# Mutating an antibody against a Kocuria lipoprotein

The target is an LppP/LprE lipoprotein from Kocuria, possibly a single domain of it: MNRTQLRDSVIAGAAASALLLGTGTAAHAADVAPPQNQPSQSCSDLTGEEAVSVWGALVLSADDSTELLDHADTSGYDRCADLSWIVVPHGGTASSANSVMLFHHGIYKGTATAEPQAFVPQIERIDDGSISITYRYLEGDEPNAAPQGRAESTFTWNDASDSVDHEGEFPPTA

The starting binder is an antibody Fv: VH: EVQLLESGGDLIQPGGSLRLSCAASGVTISKYFMSWVRQAPGKGLEWVSIIYKSGDTNYADSVKGRFTISRDNSKNTLYLQMHSLRAEDTAVYYCARLSIGLSMDVWGKGTTVTVSS VL: DIVMTQSPSFLSASVGDRVTITCRASQGIESPLAWYQQKPGKAPKLLIQAFLTPYSGVPSRFSGSGSGTEFTLTISSLQPEDFATYYCQQSFRRPPTFGQGTKVEIK

Predicted structure:
Amino acid sequence: MNRTQLRDSVIAGAAASALLLGTGTAAHAADVAPPQNQPSQSCSDLTGEEAVSVWGALVLSADDSTELLDHADTSGYDRCADLSWIVVPHGGTASSANSVMLFHHGIYKGTATAEPQAFVPQIERIDDGSISITYRYLEGDEPNAAPQGRAESTFTWNDASDSVDHEGEFPPTA
Amino acid sequence: EVQLLESGGDLIQPGGSLRLSCAASGVTISKYFMSWVRQAPGKGLEWVSIIYKSGDTNYADSVKGRFTISRDNSKNTLYLQMHSLRAEDTAVYYCARLSIGLSMDVWGKGTTVTVSS
Amino acid sequence: DIVMTQSPSFLSASVGDRVTITCRASQGIESPLAWYQQKPGKAPKLLIQAFLTPYSGVPSRFSGSGSGTEFTLTISSLQPEDFATYYCQQSFRRPPTFGQGTKVEIK
């Protein structure tokens, strides 16, 4: 019983599912039904640093050092936006894998992909609830610093499903 | 072995000031969120303040404006500067290191502050 | 503030008993909940760090469960050294808050 079990609850891309272990997918109906809307609570109180501390270990493998979280990029975090993100690196090189954590009103909802993807992705906000992610990947023997492959994805917060919808492509698996 | 050792607790009159210190060994405190937590006699635990890795700080409403958390990285020491002390500030004060889940995985042994006329 | 209410506030049990302590939040918790043990005159010790995982060096008889508004600490086979007060803690909303404590006495 460890963090790896919790980290794997989010189905990458195709499912866009919330981090179900953390949001009560294992919970009975009361956990799904409950909270009456709290009108004064449309935003999380957590900073990006705190959000990494609370949820960041979920995206690491059992072999990863938690010190990797010190290098998380919280610039995309917005405790009030319908959709925001944090990028967690799994290494220190240009080709190192990264996980993209997704948040709704500052609450962690899962990762953009089931597995970390090579290279730092390019992420752009479309609107309050939508982002575009451009993944890069190696197509051949090109240098690691100059990947030529591109895969574009759009992620959109869906109030009806309480989850993130995905459209577009992921990098091919190696 | 990671150890936190608080000092500076004392008996003081209302309106007085104290500075608590928390000397750390076996850990570099600037790499962690650090907090002060207090426990009034016979009562439960109450969070007081946090200093983030970035150096940003936050406080419980009950102490905001009167208490200041800080650290000296060259001395690996956390501080709580307390002003305008009140009877309700009487407690054992602990420093704590935060870890995964914002849990407090290392605690000092505490230092006692008594505010009484 | 999120109020954490523990039950029972006090319990007495025999060595070998299975003990359950419940922590109930005044609103839903979507982040890890921690559990602490505190013996008289001592600082608290972390038992359950995040979700359900015991902290390093904590005996396997301690386990956590729950989600949403209800969380449980279980001691599967109570030992004499488990005489203590137990606290839950949420860090989902500021300020972080603790339960009022559950005092466990060994018969």

The target's site combines a helical surface (Glu49, Glu50, Ser53, Val54, Trp55, Ala57, Thr66, Leu69, Asp70), a loop including Cys43 to Thr47, and Ile107 on a strand. Antibody residues are marked heavy or light and numbered sequentially along each chain; unmarked residues belong to the target.

All structures and binding changes here are computed, and none is confirmed by measurement. Each mutant is compared with its parent, the best design so far.

## Light R94T

Light Arg94, in CDR-L3, forms a salt bridge with Glu50, packs against Asp45 and hydrogen-bonds to it through its own backbone. Would you estimate that threonine strengthens, weakens or preserves binding?

Result: Weakens it greatly, by this estimate. The mutant has no reliable pose. Short, neutral threonine probably cannot replace a positive charge between two acidic residues.

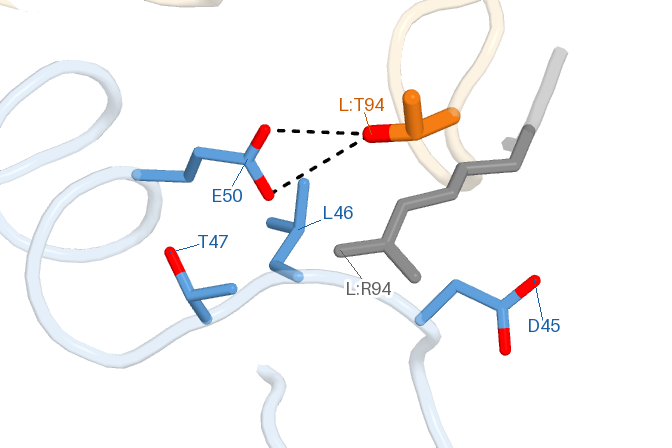
Light R94T near Asp45 and Glu50, with the old side chain gray, the new one orange and target residues blue. The close-ups each come from a single predicted structure, whose polar contacts are dashed; only those that persist from model to model count as bonds in the text.

## Heavy K31R and light R94G

Heavy Lys31, in CDR-H1, has no steady target contact, while light Arg94 engages Asp45 and Glu50. Does this pair make the binder less effective?

Result: Yes, far less effective, as predicted. No dependable pose emerges. Losing light Arg94 again is the likely cause, although neither mutation is isolated.

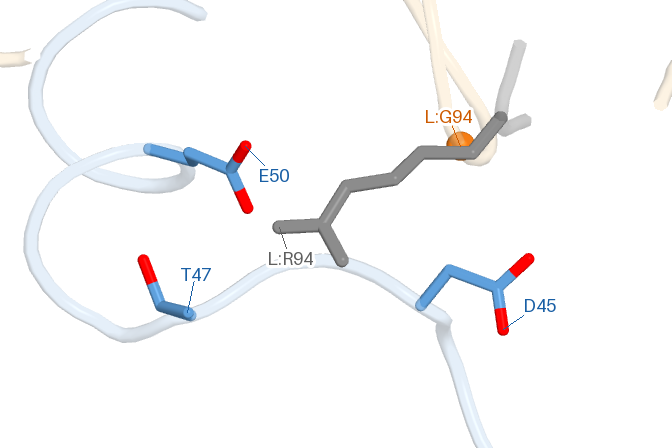
Light R94G near Asp45, Thr47 and Glu50.

## Light F92Y

Light Phe92, in CDR-L3, rests against Ile107. What is the effect of adding a hydroxyl?

Result: Neutral, by prediction, so the parent stays. Tyrosine touches Trp55 as well as Ile107, but the pose shifts and light Phe51 leaves Leu58. Either aromatic ring seems to suit this hydrophobic patch.

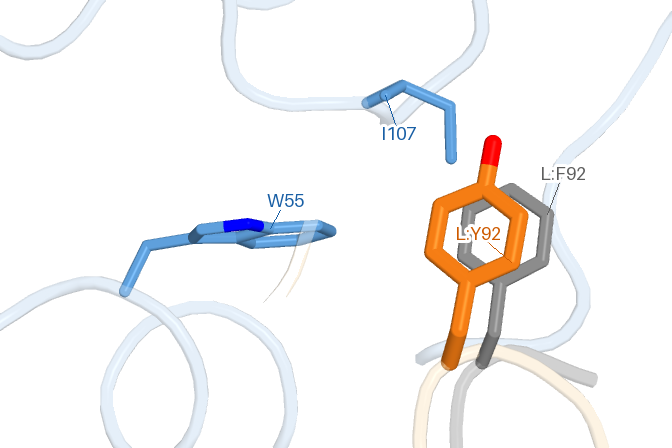
Light F92Y beside Trp55 and Ile107.

## Heavy L102S and light R94S

Heavy Leu102, in CDR-H3, packs against Glu50, Ser53 and Val54, and light Arg94 pairs with Glu50. Is binding better with serine at both positions?

Result: No, it is predicted to be far worse, with no trustworthy pose. The serines presumably sacrifice both packing and charge, but their separate costs are unknown.

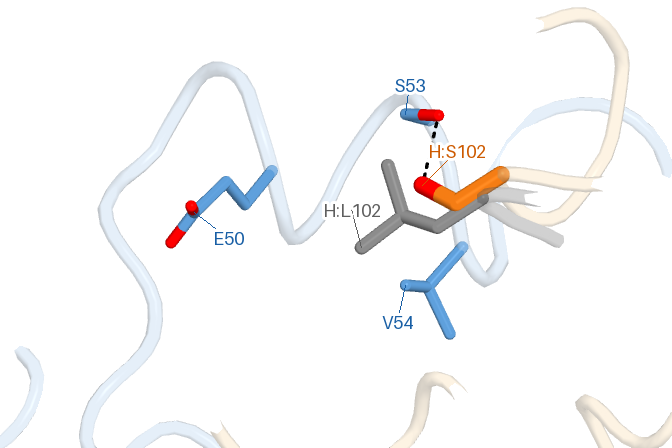
Heavy L102S near Glu50, Ser53 and Val54.

## Heavy Y52W

Heavy Tyr52, in CDR-H2, lies against Glu50 and hydrogen-bonds to it. Should tryptophan strengthen, weaken or preserve binding?

Result: Weaken it, by this estimate. The binder cannot be placed with confidence, perhaps because the larger ring system crowds the helix.

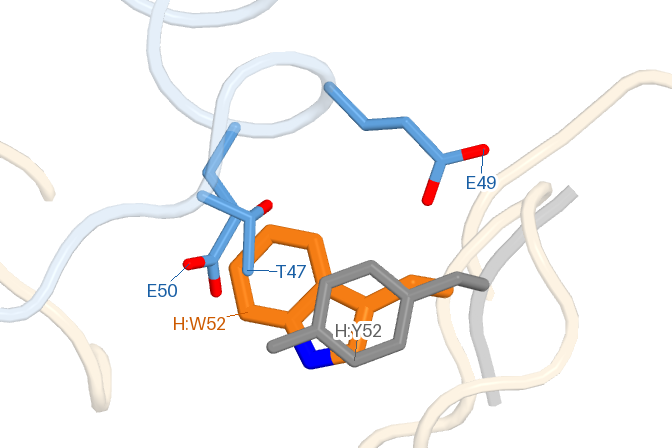
Heavy Y52W laid onto the parent's pose, near Thr47, Glu49 and Glu50.

## Light P32V

Light Pro32, in CDR-L1, touches Val54. Does valine make the binder less effective?

Result: No, it is predicted to be more effective, and this mutant becomes the parent. Valine keeps the Val54 contact, while the pose shifts and light Glu30 loses its backbone hydrogen bond to Trp55 and its salt bridge with Lys109. These contacts do not explain the gain; removing proline may let the loop settle better.

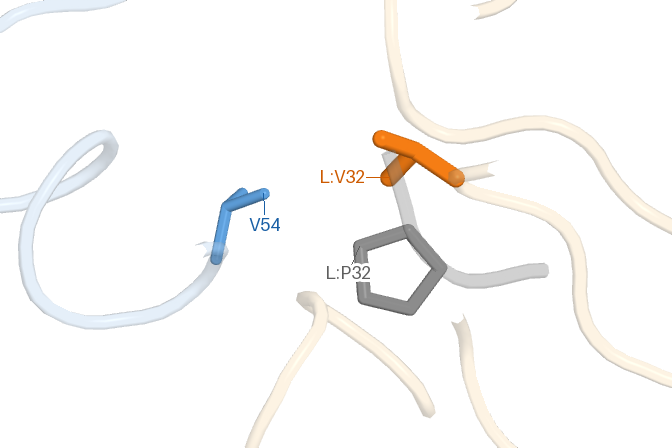
Light P32V beside Val54.

## Heavy N58H

Heavy Asn58, in CDR-H2, makes no lasting contact with the target. What is the effect of histidine?

Result: Negative, in the prediction. Histidine makes no steady contact either, but the pose moves and light Arg94 loses its backbone hydrogen bond and packing with Asp45. Any harm appears indirect.

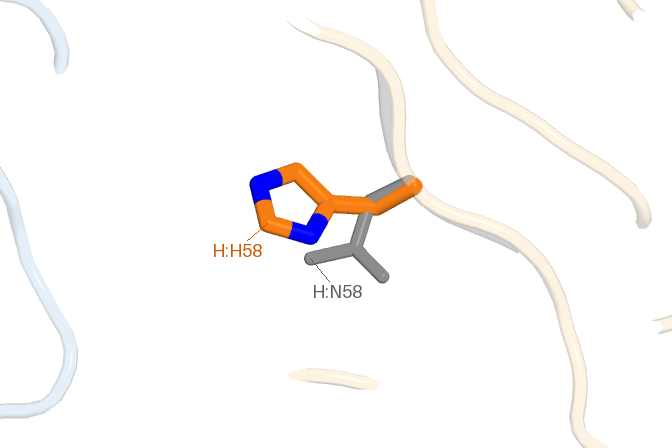
Heavy N58H, with the parent laid onto the new pose and no target residue close enough to draw.

## Light R93N

Light Arg93, in CDR-L3, hydrogen-bonds to the backbone of Cys43. Is binding better with asparagine?

Result: No, predicted binding is worse. The pose shifts and asparagine only grazes Asp45. It can form hydrogen bonds but probably lacks the reach needed here.

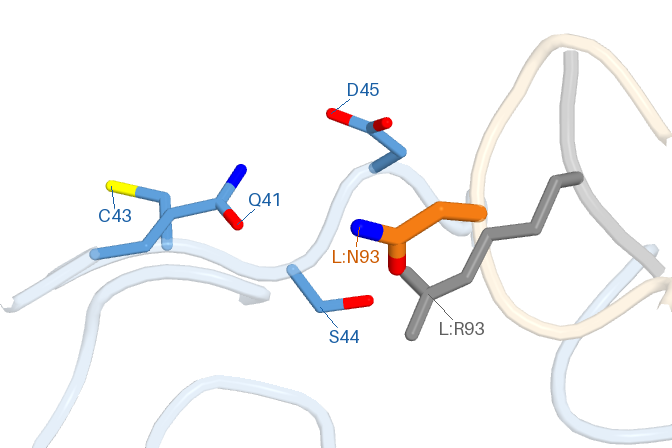
Light R93N near Gln41, Cys43, Ser44 and Asp45.

## Heavy G101I

Heavy Gly101, in CDR-H3, shares a backbone-to-backbone hydrogen bond with Ser53. Would you expect isoleucine to strengthen, weaken or preserve binding?

Result: Weaken it greatly, by this estimate. Isoleucine merely brushes Val10, Ser53 and Val54. In the shifted pose, heavy Ile100 gains a backbone hydrogen bond to Ser53 but leaves Ala57, heavy Ser99 loses its bond to Ser53, and light Phe51 leaves Trp55. A branched side chain likely prevents the close approach that glycine allows.

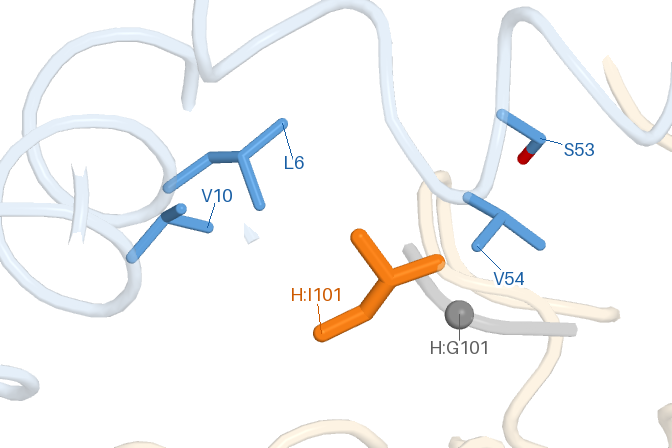
Heavy G101I near Val10, Ser53 and Val54, with the parent laid onto the new pose.

## Heavy I100L

In the parent, heavy Ile100 of CDR-H3 packs against Ala57. Does its isomer leucine make the binder less effective?

Result: No, more effective, by prediction, and the mutation joins light P32V in the parent. Leucine contacts Met1, Ser53, Thr66 and Leu69. Branching farther from the backbone apparently fits this surface better.

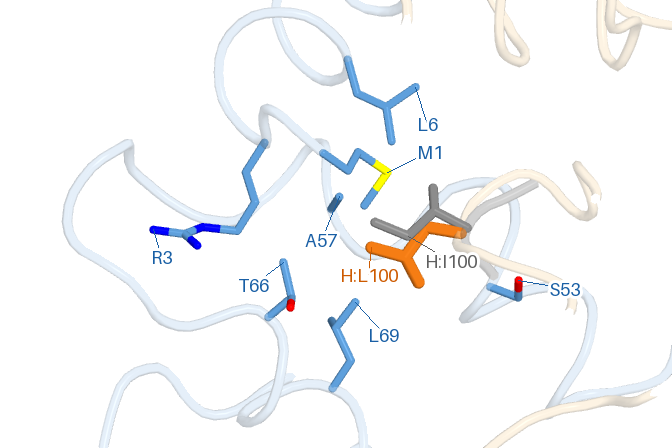
Heavy I100L among Met1, Ser53, Ala57, Thr66 and Leu69.

## Heavy N58H and light F92V

Heavy Asn58 stays clear of the target, while light Phe92 now touches Leu46, Trp55 and Ile107. What is the effect of mutating both?

Result: Negative, and strongly so in the prediction. Histidine finds no steady partner, and valine reaches only Trp55. The shifted pose brings light Phe51 onto Leu58 and separates the like charges of heavy Asp56 and Glu49. Lost aromatic packing may outweigh these gains, though the histidine could share the blame.

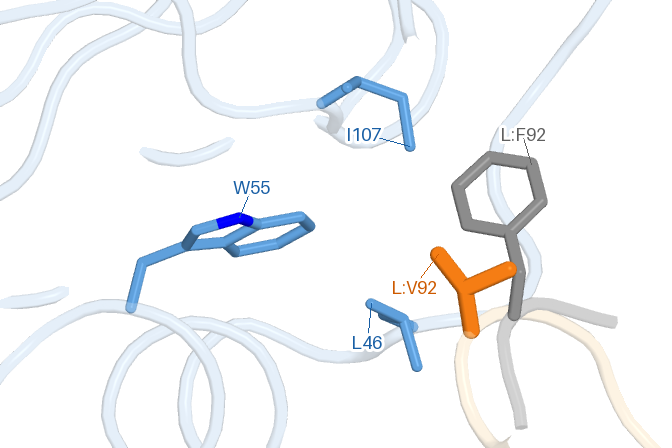
Light F92V near Leu46, Trp55 and Ile107.

## Light R93N with heavy Leu100

In this parent, light Arg93 forms a salt bridge with Asp45. Is binding better with asparagine here?

Result: No, it is predicted to be far worse. Asparagine hardly reaches Asp45, the pose moves, and light Phe92 leaves Leu46. Losing charge as well as reach may explain why the penalty is larger than before.

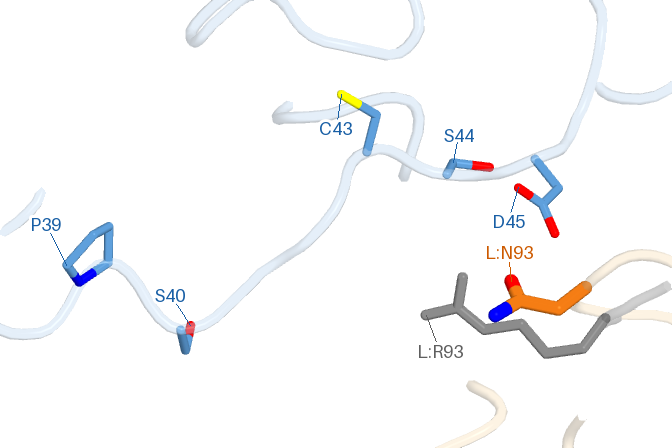
Light R93N near Ser40, Cys43, Ser44 and Asp45.

## Heavy L100R and light F51Y

Heavy Leu100 contacts Met1, Ser53, Thr66 and Leu69, and light Phe51, in CDR-L2, lies against Val54 and Trp55. Should this pair strengthen, weaken or preserve binding?

Result: Weaken it, by this estimate. The pose shifts, and arginine only skims Ser53, Ala57 and Leu58. Tyrosine packs against Trp55 and hydrogen-bonds to it, but leaves Val54. Lost hydrophobic packing is a plausible cause that cannot be assigned to either mutation alone.

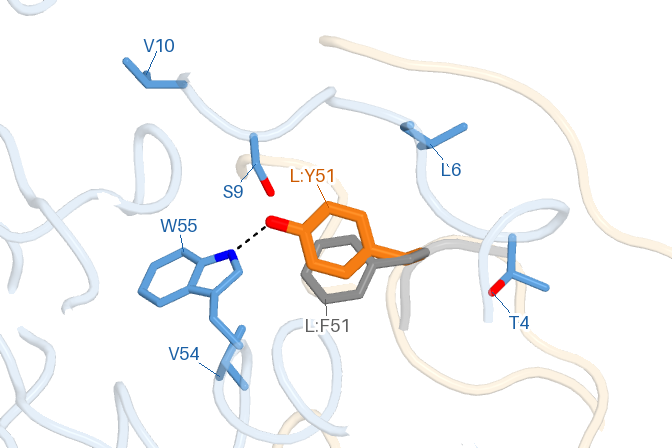
Light F51Y near Val10, Val54 and Trp55.

## Heavy N58H with heavy Leu100

Heavy Asn58 still has no steady target partner. Does histidine alone make this parent less effective?

Result: Yes, less effective, as computed. Histidine adds no stable contact, and the contacts leave the loss unexplained. The penalty is smaller than with light F92V included, suggesting that the valine has its own cost.

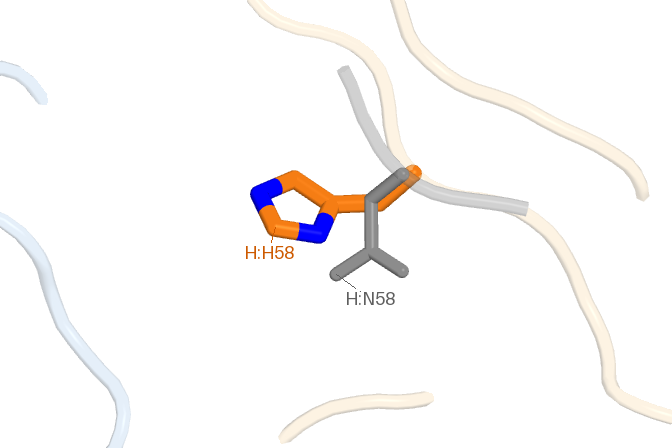
Heavy N58H, with no target residue near enough to show.

## Light R94Y

Light Arg94 packs against Asp45, hydrogen-bonds with it and forms the salt bridge to Glu50. What is the effect of tyrosine?

Result: Negative, by a large predicted margin. Tyrosine keeps a backbone hydrogen bond to Asp45 and both touches and hydrogen-bonds to Glu50. As the pose shifts, heavy Tyr52 reaches Thr47, heavy Leu102 reaches Ser53, and light Phe92 leaves Leu46. Every replacement tried here is neutral and fares badly, which points to the positive charge.

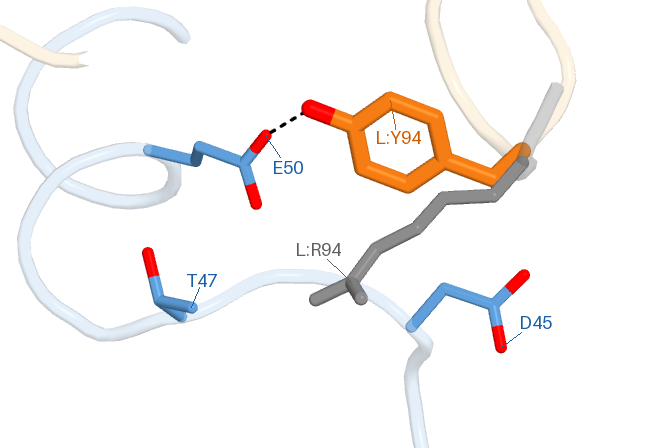
Light R94Y near Asp45, Thr47 and Glu50.

## Light E30Y

Light Glu30, in CDR-L1, rests against Ile107. Is binding better with tyrosine?

Result: No, predicted binding is worse. The ring contacts Pro34, Trp55 and Ile107. In the altered pose, heavy Leu100 reaches Ala57, light Phe51 reaches Leu58 and heavy Asp56 moves away from Glu49, while light Phe92 leaves Leu46. These mostly favorable-looking changes do not account for the loss.

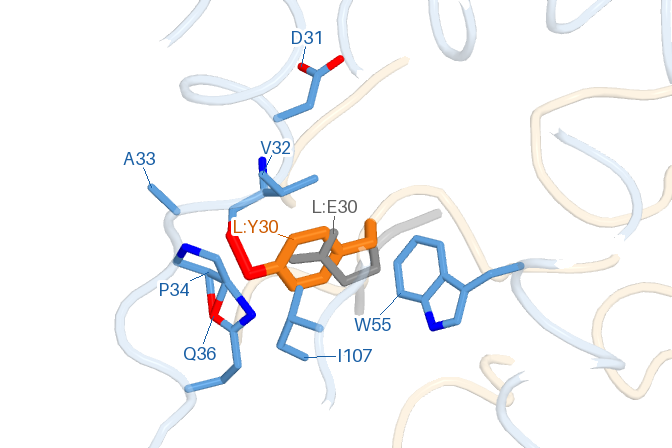
Light E30Y near Pro34, Trp55 and Ile107.

## Heavy Y52L and light Y55H

Heavy Tyr52 packs against Glu50 and hydrogen-bonds to it, while light Tyr55, in CDR-L2, has no steady target contact. Would you estimate that this pair strengthens, weakens or preserves binding?

Result: Strengthens it, by this estimate, and both mutations are kept. Leucine gives up the hydrogen bond but packs against Glu49 and Glu50; histidine makes no steady contact. A smaller side chain at heavy 52 may fit better, consistent with the tryptophan result, but neither mutation is tested alone.

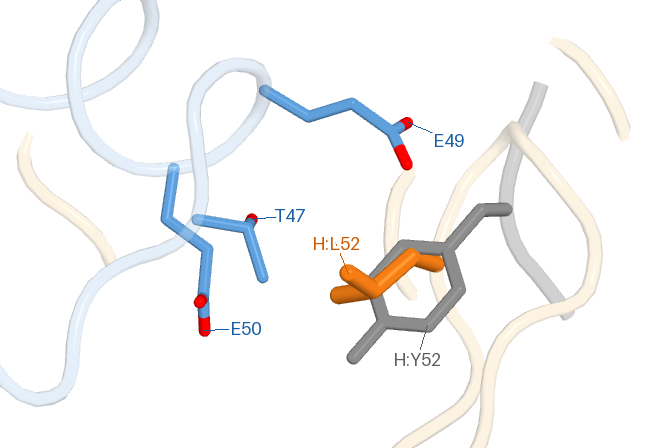
Heavy Y52L near Thr47, Glu49 and Glu50.

## The best design

The best design carries heavy Y52L and I100L with light P32V and Y55H. It is predicted to bind far better than the start, with a confidently modelled interface.

Its sequence is: VH: EVQLLESGGDLIQPGGSLRLSCAASGVTISKYFMSWVRQAPGKGLEWVSIILKSGDTNYADSVKGRFTISRDNSKNTLYLQMHSLRAEDTAVYYCARLSLGLSMDVWGKGTTVTVSS VL: DIVMTQSPSFLSASVGDRVTITCRASQGIESVLAWYQQKPGKAPKLLIQAFLTPHSGVPSRFSGSGSGTEFTLTISSLQPEDFATYYCQQSFRRPPTFGQGTKVEIK

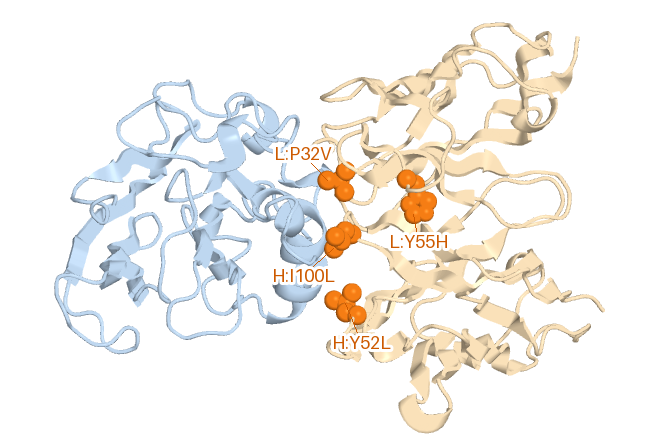
The final complex, with the target pale blue, the binder pale orange and the mutated side chains as orange spheres.

## What this target wants

The predictions favor long, positive side chains at light 93 and 94, facing Cys43, Asp45 and Glu50. They favor glycine at heavy 101, whose backbone meets Ser53, and leucine at heavy 100, against Thr66 and Leu69. The hydrophobic patch of Val54, Trp55 and Ile107 suits valine at light 32 and an aromatic ring at light 92.

Leucine at heavy 52 and 102 and phenylalanine at light 51 also pack against the target, though their individual value is not isolated. Heavy Phe33 packs against the helix, heavy Lys53 pairs with Asp70 and heavy Ser54 hydrogen-bonds to Glu49; these positions are untested.

The predictions argue against neutralizing either CDR-L3 arginine, adding bulk at heavy 101, and placing tryptophan at heavy 52, histidine at heavy 58 or tyrosine at light 30. Additional contacts alone do not guarantee better predicted binding.